Q: The target is flavodoxin from a Terrabacteria group organism, and the binder is a 63-residue minibinder. How does the starting design sit on it?

Target: MKNIVVYWSGTGNTEGIANLIAQDVNADIKFVGDASIEEVLTYDTIILGCPAMGAEELEDVLFKPFYEELIIKVSSQRIFLFGSYDWGDGEWMRQWADDVLAHGVTLTHDGLIVNGDTSAIDDFKYNDFIFEINK

Starting design: QSRRERERERERALRKEAVRLIREAGSTAEGIAAVFAYAKEQGFDSKATSVAIWQARYFPGLQ

Here is the predicted structure of the unmutated complex.
Amino acid sequence: MKNIVVYWSGTGNTEGIANLIAQDVNADIKFVGDASIEEVLTYDTIILGCPAMGAEELEDVLFKPFYEELIIKVSSQRIFLFGSYDWGDGEWMRQWADDVLAHGVTLTHDGLIVNGDTSAIDDFKYNDFIFEINK
Amino acid sequence: QSRRERERERERALRKEAVRLIREAGSTAEGIAAVFAYAKEQGFDSKATSVAIWQARYFPGLQ
Repeated sequence: MKNIVVYWSGTGNTEGIANLIAQDVNADIKFVGDASIEEVLTYDTIILGCPAMGAEELEDVLFKPFYEELIIKVSSQRIFLFGSYDWGDGEWMRQWADDVLAHGVTLTHDGLIVNGDTSAIDDFKYNDFIFEINK
Repeated sequence: QSRRERERERERALRKEAVRLIREAGSTAEGIAAVFAYAKEQGFDSKATSVAIWQARYFPGLQ
């Protein structure tokens, strides 16, 4: 199984989580600005990370355009979602997961959300997420 | 000065200039484009540039 993590991060919280995931699932890792759609589509599992932005949206300068082009081209690849937030209850992740499903893409996990940096990771939720990727 | 200190100074300068460019632009899109043009000229990669734009749009009082 060939895995890749593609992420955007502002404060570094999502980047820290991205590095842990990539280590634990033996994935390649790319900041979204360094990733190409063509290369990412060669992977079996695409793990996308973006923190909650204001108004519960994806980062709109680099990540959202990348995601929108990617998601219409996904065919057999598995998609996993993760990100950090500072306030709220994860509404951006629910909307993001809904958008993946609306494109007809299978989503086996609801998305890993972390309220803060890696020290705020819930071990049970994190291990479940890693288990589903490695399954 | 250490290499880390010089890089932090460059990043602070980028953030300050991003605030000015976005404030002075006629539209958000023009401001973002101006920041990318400035950042490219100064040798920043897309990661540093996108973070600076994010900081400038949502936290313009930080310096």

A: The binder's third helix supplies most of the interface. Its Trp54 lies against the target's Trp8, Gly10, Thr11 and Met53, while its Ser50 hydrogen-bonds to Trp8 and touches Leu62. Its Lys47 forms a salt bridge with the target's Glu15 and leans on Phe31, and its Arg57 pairs with Asp60. From the second helix, Ile32 and Phe36 cover the target's Val61. All structures and outcomes here are computed predictions of the interface, not measurements.

Q: Each candidate alters the template, meaning the best binder so far. What comes of arginine 23 to glutamine, threonine 28 to glutamate and serine 46 to methionine?

A: Predicted binding is essentially unchanged. Positions 23 and 28, in the first and second helices, make no lasting contact before or after. In the third helix, Ser46 only grazes the target's Phe31, Gly33, Asp34 and Leu62, whereas the longer, nonpolar methionine rests against Gly33 and Leu62. That closer fit brings no net gain here.

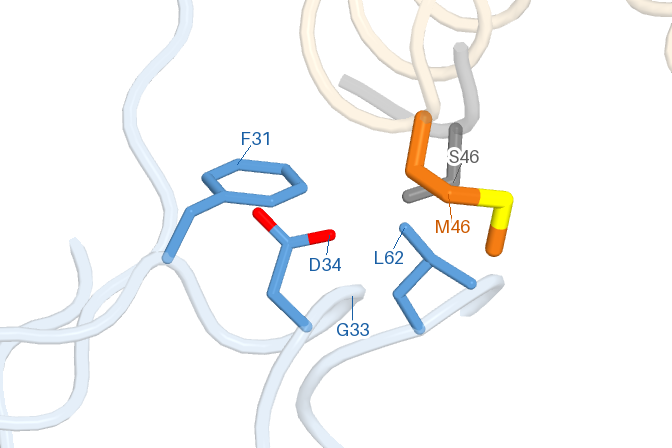
Serine 46 to methionine near the target's Phe31, Gly33, Asp34 and Leu62, with the old side chain gray, the new one orange and target residues blue. Dashes in these pictures mark polar contacts in a single prediction; the text counts only contacts that most of the models share.

Q: And serine 46 to methionine with valine 51 to isoleucine?

A: Again, predicted binding stays about level. Met46 reaches the target's Leu62. Isoleucine adds a carbon at position 51, also in the third helix, but skims the target's Trp8, Ser9 and Gly10 just as valine does.

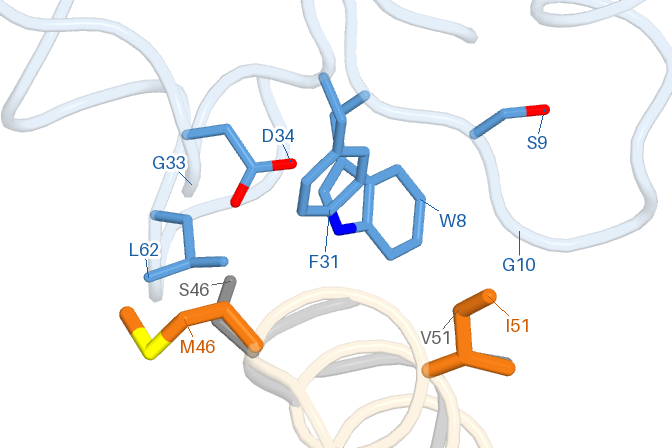
Serine 46 to methionine and valine 51 to isoleucine, with target residues including Trp8, Gly10 and Leu62.

Q: What about lysine 40 to glutamate with serine 46 to methionine?

A: This candidate is predicted to bind more weakly. Met46 meets the target's Gly33 and Leu62, as it does in the first candidate. Position 40, in the second helix, holds no contact with either side chain, so the contacts do not explain the loss.

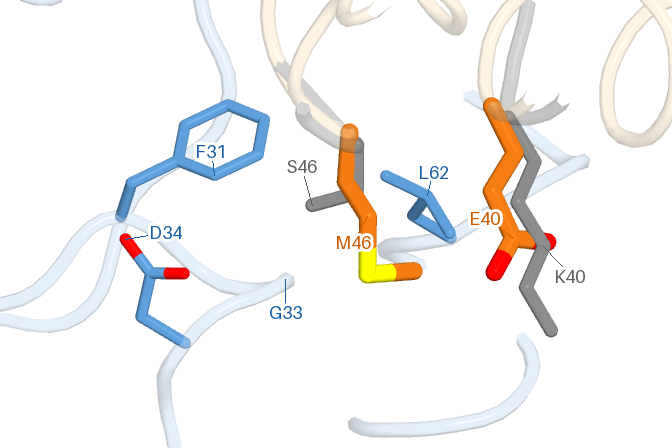
Lysine 40 to glutamate and serine 46 to methionine, with the target's Phe31, Gly33, Asp34 and Leu62.

Q: Suppose all three are combined: lysine 40 to glutamate, serine 46 to methionine and valine 51 to isoleucine?

A: Predicted binding is reduced. Met46 still touches the target's Gly33 and Leu62, and Ile51 remains peripheral. Only Glu40 separates this from the second candidate, which points to the charge reversal. It may disturb the local helix or be unfavorable near this acidic target.

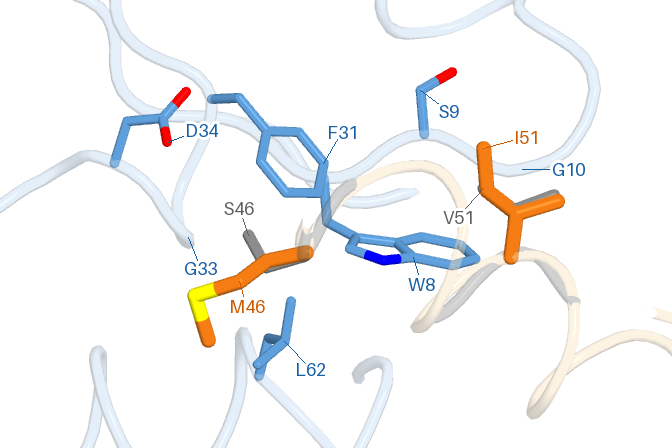
Serine 46 to methionine and valine 51 to isoleucine, with target residues including Ser9, Gly33 and Leu62.

Q: How does arginine 23 to glutamine fare with serine 46 to methionine and tyrosine 58 to glutamate?

A: Predicted binding is improved, and this becomes the template. Met46 sits against the target's Gly33, and the binder's Phe36 now also reaches Leu62, extending the nonpolar patch. Neither position 23 nor position 58, in the third helix, engages the target before or after. Glu58 is the new ingredient, but it is never tried alone, so the gain belongs to the set.

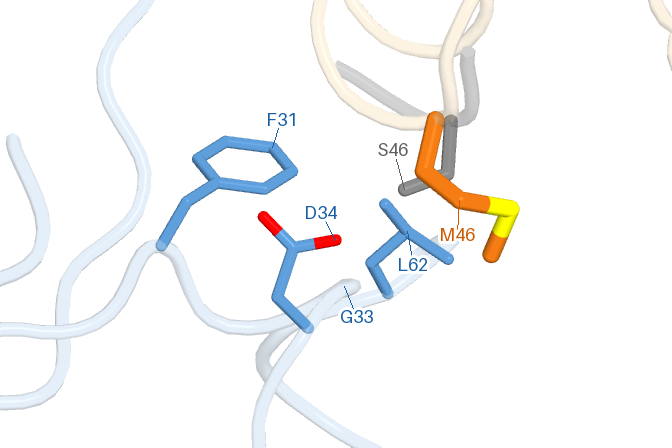
Serine 46 to methionine beside the target's Phe31, Gly33, Asp34 and Leu62.

Q: From there, what happens with arginine 4 to glutamate and glutamine 23 back to arginine?

A: There is no appreciable change in predicted binding, and the template keeps Gln23. Both positions lie in the first helix and stay clear of the target, which probably explains their tolerance of charge changes.

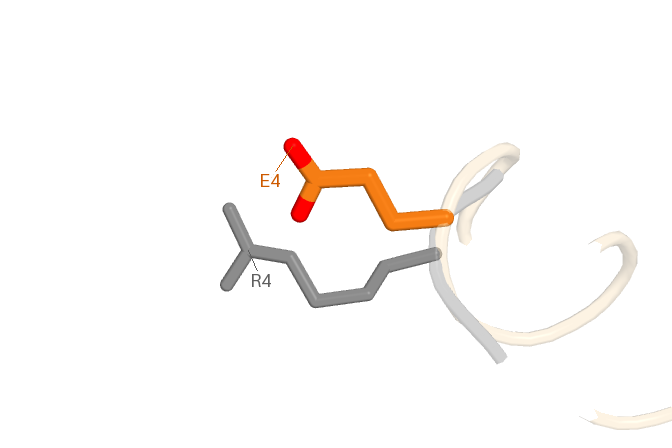
Arginine 4 to glutamate, with no target residue close enough to draw.

Q: What do serine 50 to methionine and valine 51 to histidine do?

A: Predicted binding is far weaker, and the binder has no reliable placement. In the template, the small Ser50 hydrogen-bonds to the target's Trp8 and fits beside Leu62. Methionine lacks the hydroxyl and needs more room, while histidine puts a ring near the target's Ser9 and Gly10. Either could crowd the helix off the surface.

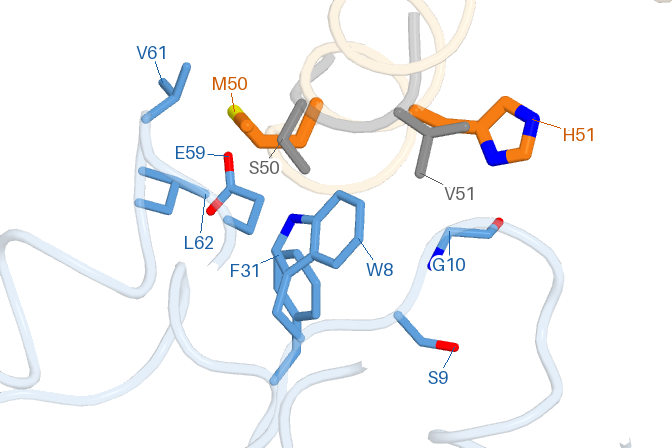
Serine 50 to methionine and valine 51 to histidine, with target residues including Trp8, Ser9, Gly10 and Leu62.

Q: And aspartate 45 to serine with valine 51 to isoleucine?

A: The candidate is predicted to bind more tightly, so both substitutions enter the template. Position 45, in the loop before the third helix, touches nothing on the target either way. Ile51 only brushes Ser9 and Gly10, and the binder's Ile53 loses its close contact with the target's Val61. The contacts do not account for the gain, though shedding a negative charge near an acidic target might help.

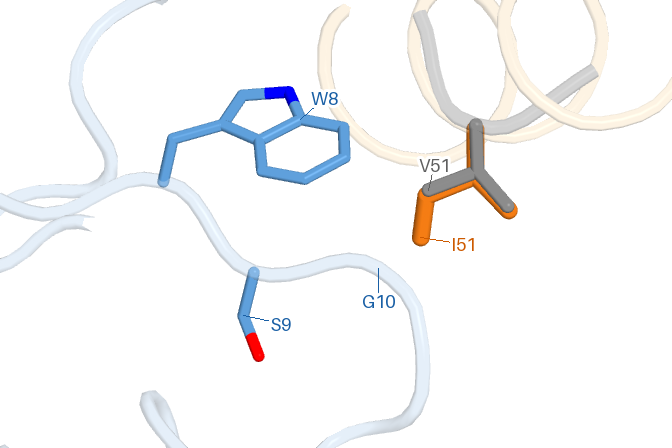
Valine 51 to isoleucine near the target's Trp8, Ser9 and Gly10.

Q: What follows from phenylalanine 36 to arginine and lysine 47 to leucine?

A: Predicted binding drops sharply, leaving the arrangement of the complex uncertain. The template's Phe36 covers the target's Val61 and Leu62, a greasy patch ill suited to a charged group. Its Lys47 hydrogen-bonds to Tyr7, pairs with Glu15 and lies along Phe31. Leucine can make neither polar interaction, so both substitutions plausibly hurt.

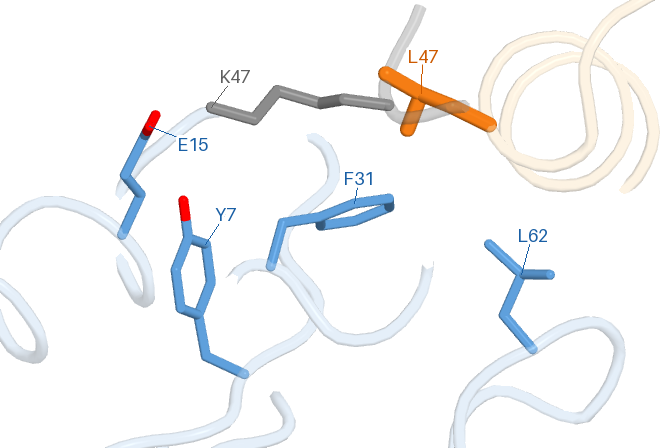
Lysine 47 to leucine, with the target's Tyr7, Glu15, Phe31 and Leu62.

Q: What about methionine 46 to glutamate, isoleucine 53 to leucine and tryptophan 54 to arginine?

A: Predicted binding is greatly reduced, with no dependable docking. Arginine gives up the broad ring that fits against the target's Trp8, Gly10, Thr11 and Met53. Glutamate puts a charge where Met46 meets Gly33 and Leu62, near the acidic Asp34. The change at 53, which only grazes the target's Val61, looks milder, but the effects cannot be separated.

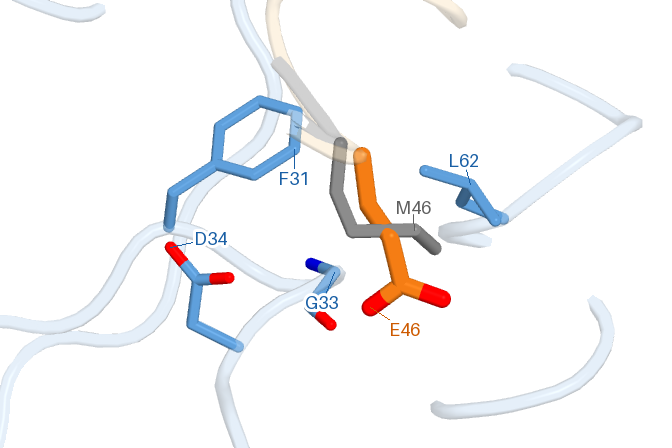
Methionine 46 to glutamate, laid onto the earlier design's pose, beside the target's Phe31, Gly33, Asp34 and Leu62.

Q: How do lysine 47 to tyrosine and arginine 57 to glutamine turn out?

A: This one is predicted to bind much more weakly, and its position cannot be trusted. The template's salt bridges, Lys47 to the target's Glu15 and Arg57 to Asp60, both need a positive charge. Tyrosine and glutamine can hydrogen-bond but are neutral, which is apparently not enough.

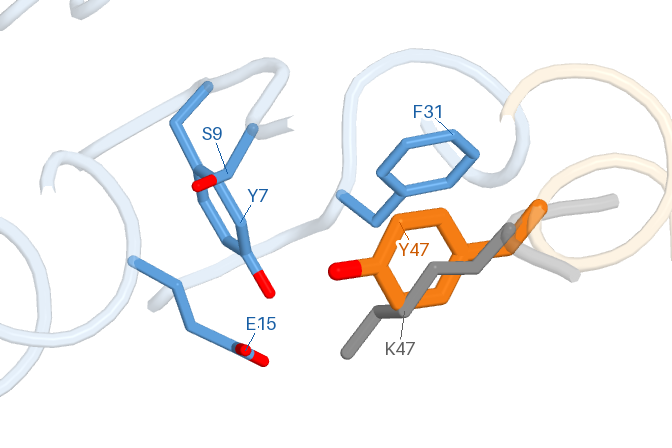
Lysine 47 to tyrosine, with the target's Tyr7, Ser9, Glu15 and Phe31.

Q: And phenylalanine 36 to tyrosine, isoleucine 53 to valine and arginine 57 to valine?

A: Predicted binding falls a long way. Tyr36 retains the contacts with the target's Val61 and Leu62, but Val53 loses its slight touch on Val61, and Val57 offers Asp60 no partner. The binder's Ser50 also trades contact with Leu62 for Phe31. The missing salt bridge is the likeliest cause, though it is not isolated.

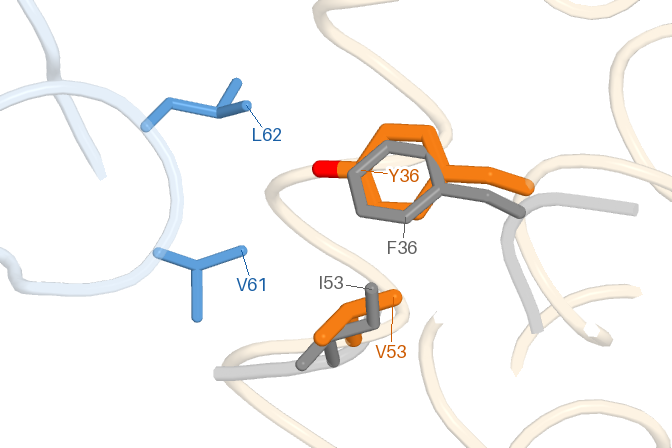
Phenylalanine 36 to tyrosine and isoleucine 53 to valine, beside the target's Val61 and Leu62.

Q: What is the effect of methionine 46 to tryptophan with isoleucine 51 to alanine?

A: Much weaker binding is predicted, without a well-defined complex. A rigid tryptophan may not fit where flexible methionine lies against the target's Gly33 and Leu62. Alanine trims a side chain that only skirts Ser9 and Gly10, though it might also have supported the binder's fold.

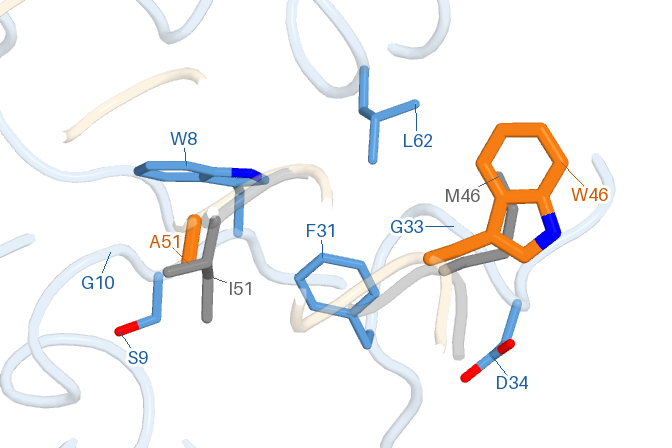
Methionine 46 to tryptophan and isoleucine 51 to alanine, with target residues including Ser9, Gly10, Gly33 and Leu62.

Q: What about lysine 47 to histidine with isoleucine 53 to leucine?

A: Predicted binding is strongly reduced. His47 keeps contact with the target's Phe31 and hydrogen-bonds to the backbone of Ser9, but the links to Tyr7 and Glu15 disappear. Leu53 grazes the target's Val61 as isoleucine does, and the binder's Ser50 settles closer against Trp8. The short, mostly neutral histidine seems a poor substitute for lysine's reach and charge.

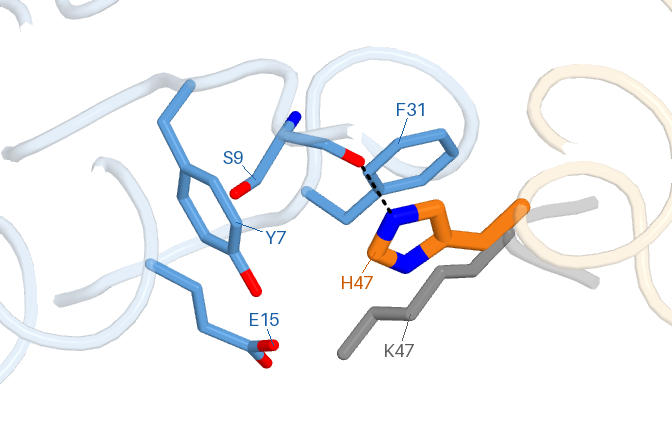
Lysine 47 to histidine, with the target's Tyr7, Ser9, Glu15 and Phe31.

Q: And alanine 33 to arginine, methionine 46 to glutamate and isoleucine 51 to aspartate?

A: The loss in predicted binding is large, and no convincing placement emerges. The binder's Ala33, in the second helix, has no target contact to lose. The other substitutions turn nonpolar residues acidic, beside the target's Gly33 and Leu62 and its Ser9 and Gly10. Burying those charges without partners would probably be costly.

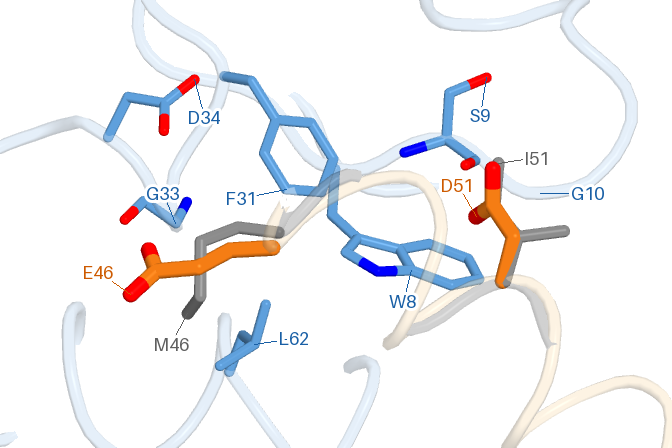
Methionine 46 to glutamate and isoleucine 51 to aspartate, laid onto the earlier design's pose, with target residues including Ser9, Gly10, Asp34 and Leu62.

Q: What results from isoleucine 32 to histidine, lysine 47 to methionine and isoleucine 51 to serine?

A: The candidate is predicted to bind far more weakly, and where it sits is unclear. Histidine makes the cover over the target's Val61 more polar, and serine shrinks the residue near Ser9 and Gly10. Methionine approaches lysine's length but lacks the charged tip that engages Tyr7 and Glu15. Any of these could contribute.

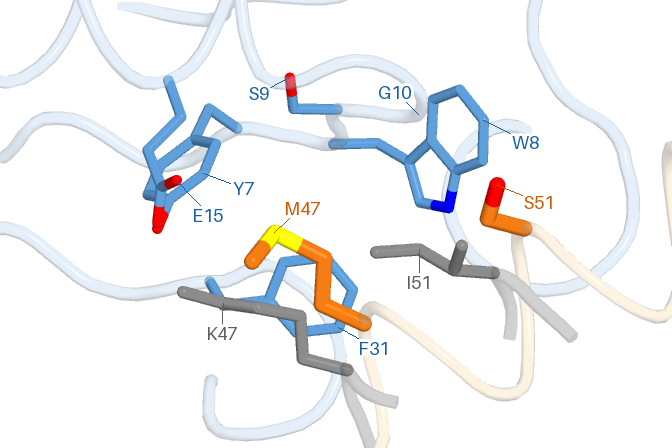
Lysine 47 to methionine and isoleucine 51 to serine, with target residues including Tyr7, Ser9, Glu15 and Phe31.

Q: How about threonine 28 to glutamate with glycine 61 to asparagine?

A: Predicted binding is stronger, making this the template. Neither position 28 in the second helix nor position 61 in the binder's tail holds a target contact, before or after. The binder's Ser50 does gain contact with the target's Phe31. A subtle shift in seating may be responsible, but neither substitution can be credited alone.

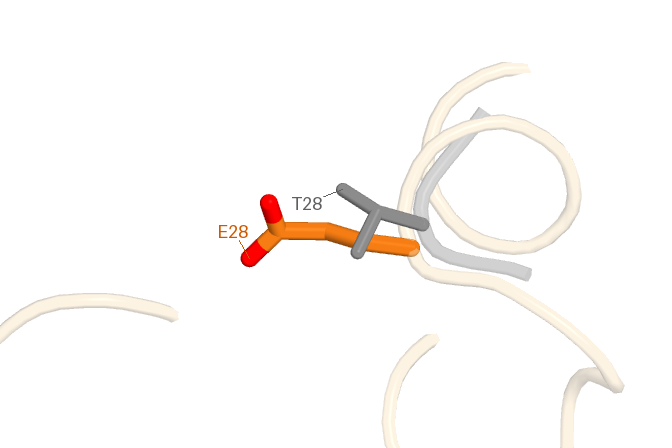
Threonine 28 to glutamate, with no target residue near enough to show.

Q: What do methionine 46 to glutamate and arginine 57 to tyrosine give?

A: Predicted binding is much weaker, with the binder's placement in doubt. Glutamate again replaces the nonpolar contact with the target's Gly33 and Leu62, and tyrosine cannot form a salt bridge with Asp60. Both shift the binder's face toward negative charge, which likely suits this surface poorly.

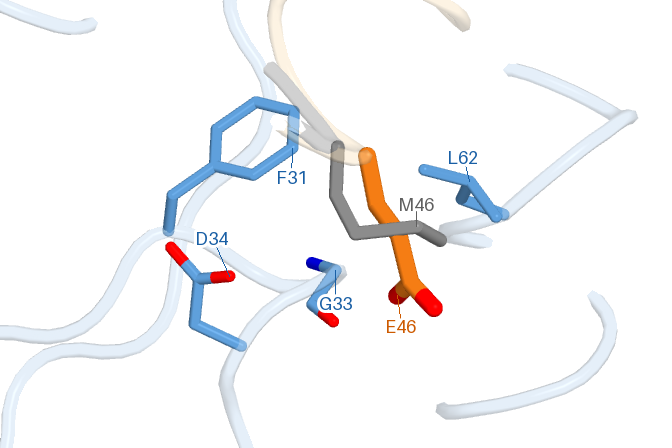
Methionine 46 to glutamate, laid onto the earlier design's pose, near the target's Phe31, Gly33, Asp34 and Leu62.

Q: And lysine 47 to threonine with tryptophan 54 to phenylalanine?

A: Predicted binding declines steeply, and the complex takes no clear shape. Threonine is short and uncharged, unlike the lysine that reaches the target's Tyr7 and Glu15. Phenylalanine stays aromatic but offers less surface to Trp8, Gly10, Thr11 and Met53. With Lys47 gone too, whether the smaller ring could suffice remains open.

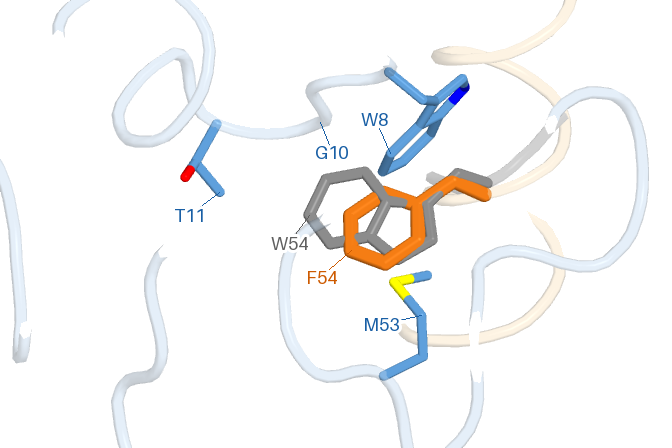
Tryptophan 54 to phenylalanine, with the target's Trp8, Gly10, Thr11 and Met53.

Q: Which design is best overall?

A: It is the template carrying Gln23, Glu28, Ser45, Met46, Ile51, Glu58 and Asn61. It is predicted to bind far more tightly than the start, with a confidently modelled interface.

Final design: QSRRERERERERALRKEAVRLIQEAGSEAEGIAAVFAYAKEQGFSMKATSIAIWQAREFPNLQ

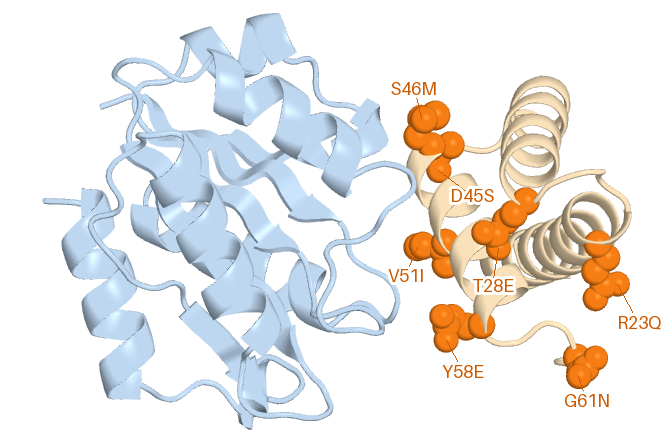
The whole final complex, with the target pale blue, the binder pale orange and the side chains that differ from the start as orange spheres.

Q: What does this target want from a binder?

A: The predictions favor long, positive side chains at binder positions 47 and 57: lysine for the target's Glu15, Tyr7 and Phe31, and arginine for Asp60. Between them, they favor tryptophan at 54 against Trp8, Gly10, Thr11 and Met53, and a small serine at 50 hydrogen-bonding to Trp8. The binder's Ile32, Phe36 and Met46 supply nonpolar cover for the target's Val61, Leu62 and Gly33, with valine or isoleucine at the edge in position 51.

They disfavor losing either salt bridge, placing charges at 36, 46 or 51, crowding 46 or 50, and putting glutamate at 40. Since substitutions come in groups, most of these are inferences about any single position. The predicted gains all include changes outside the direct contacts, so the favored approach is to preserve the central residues and vary their surroundings.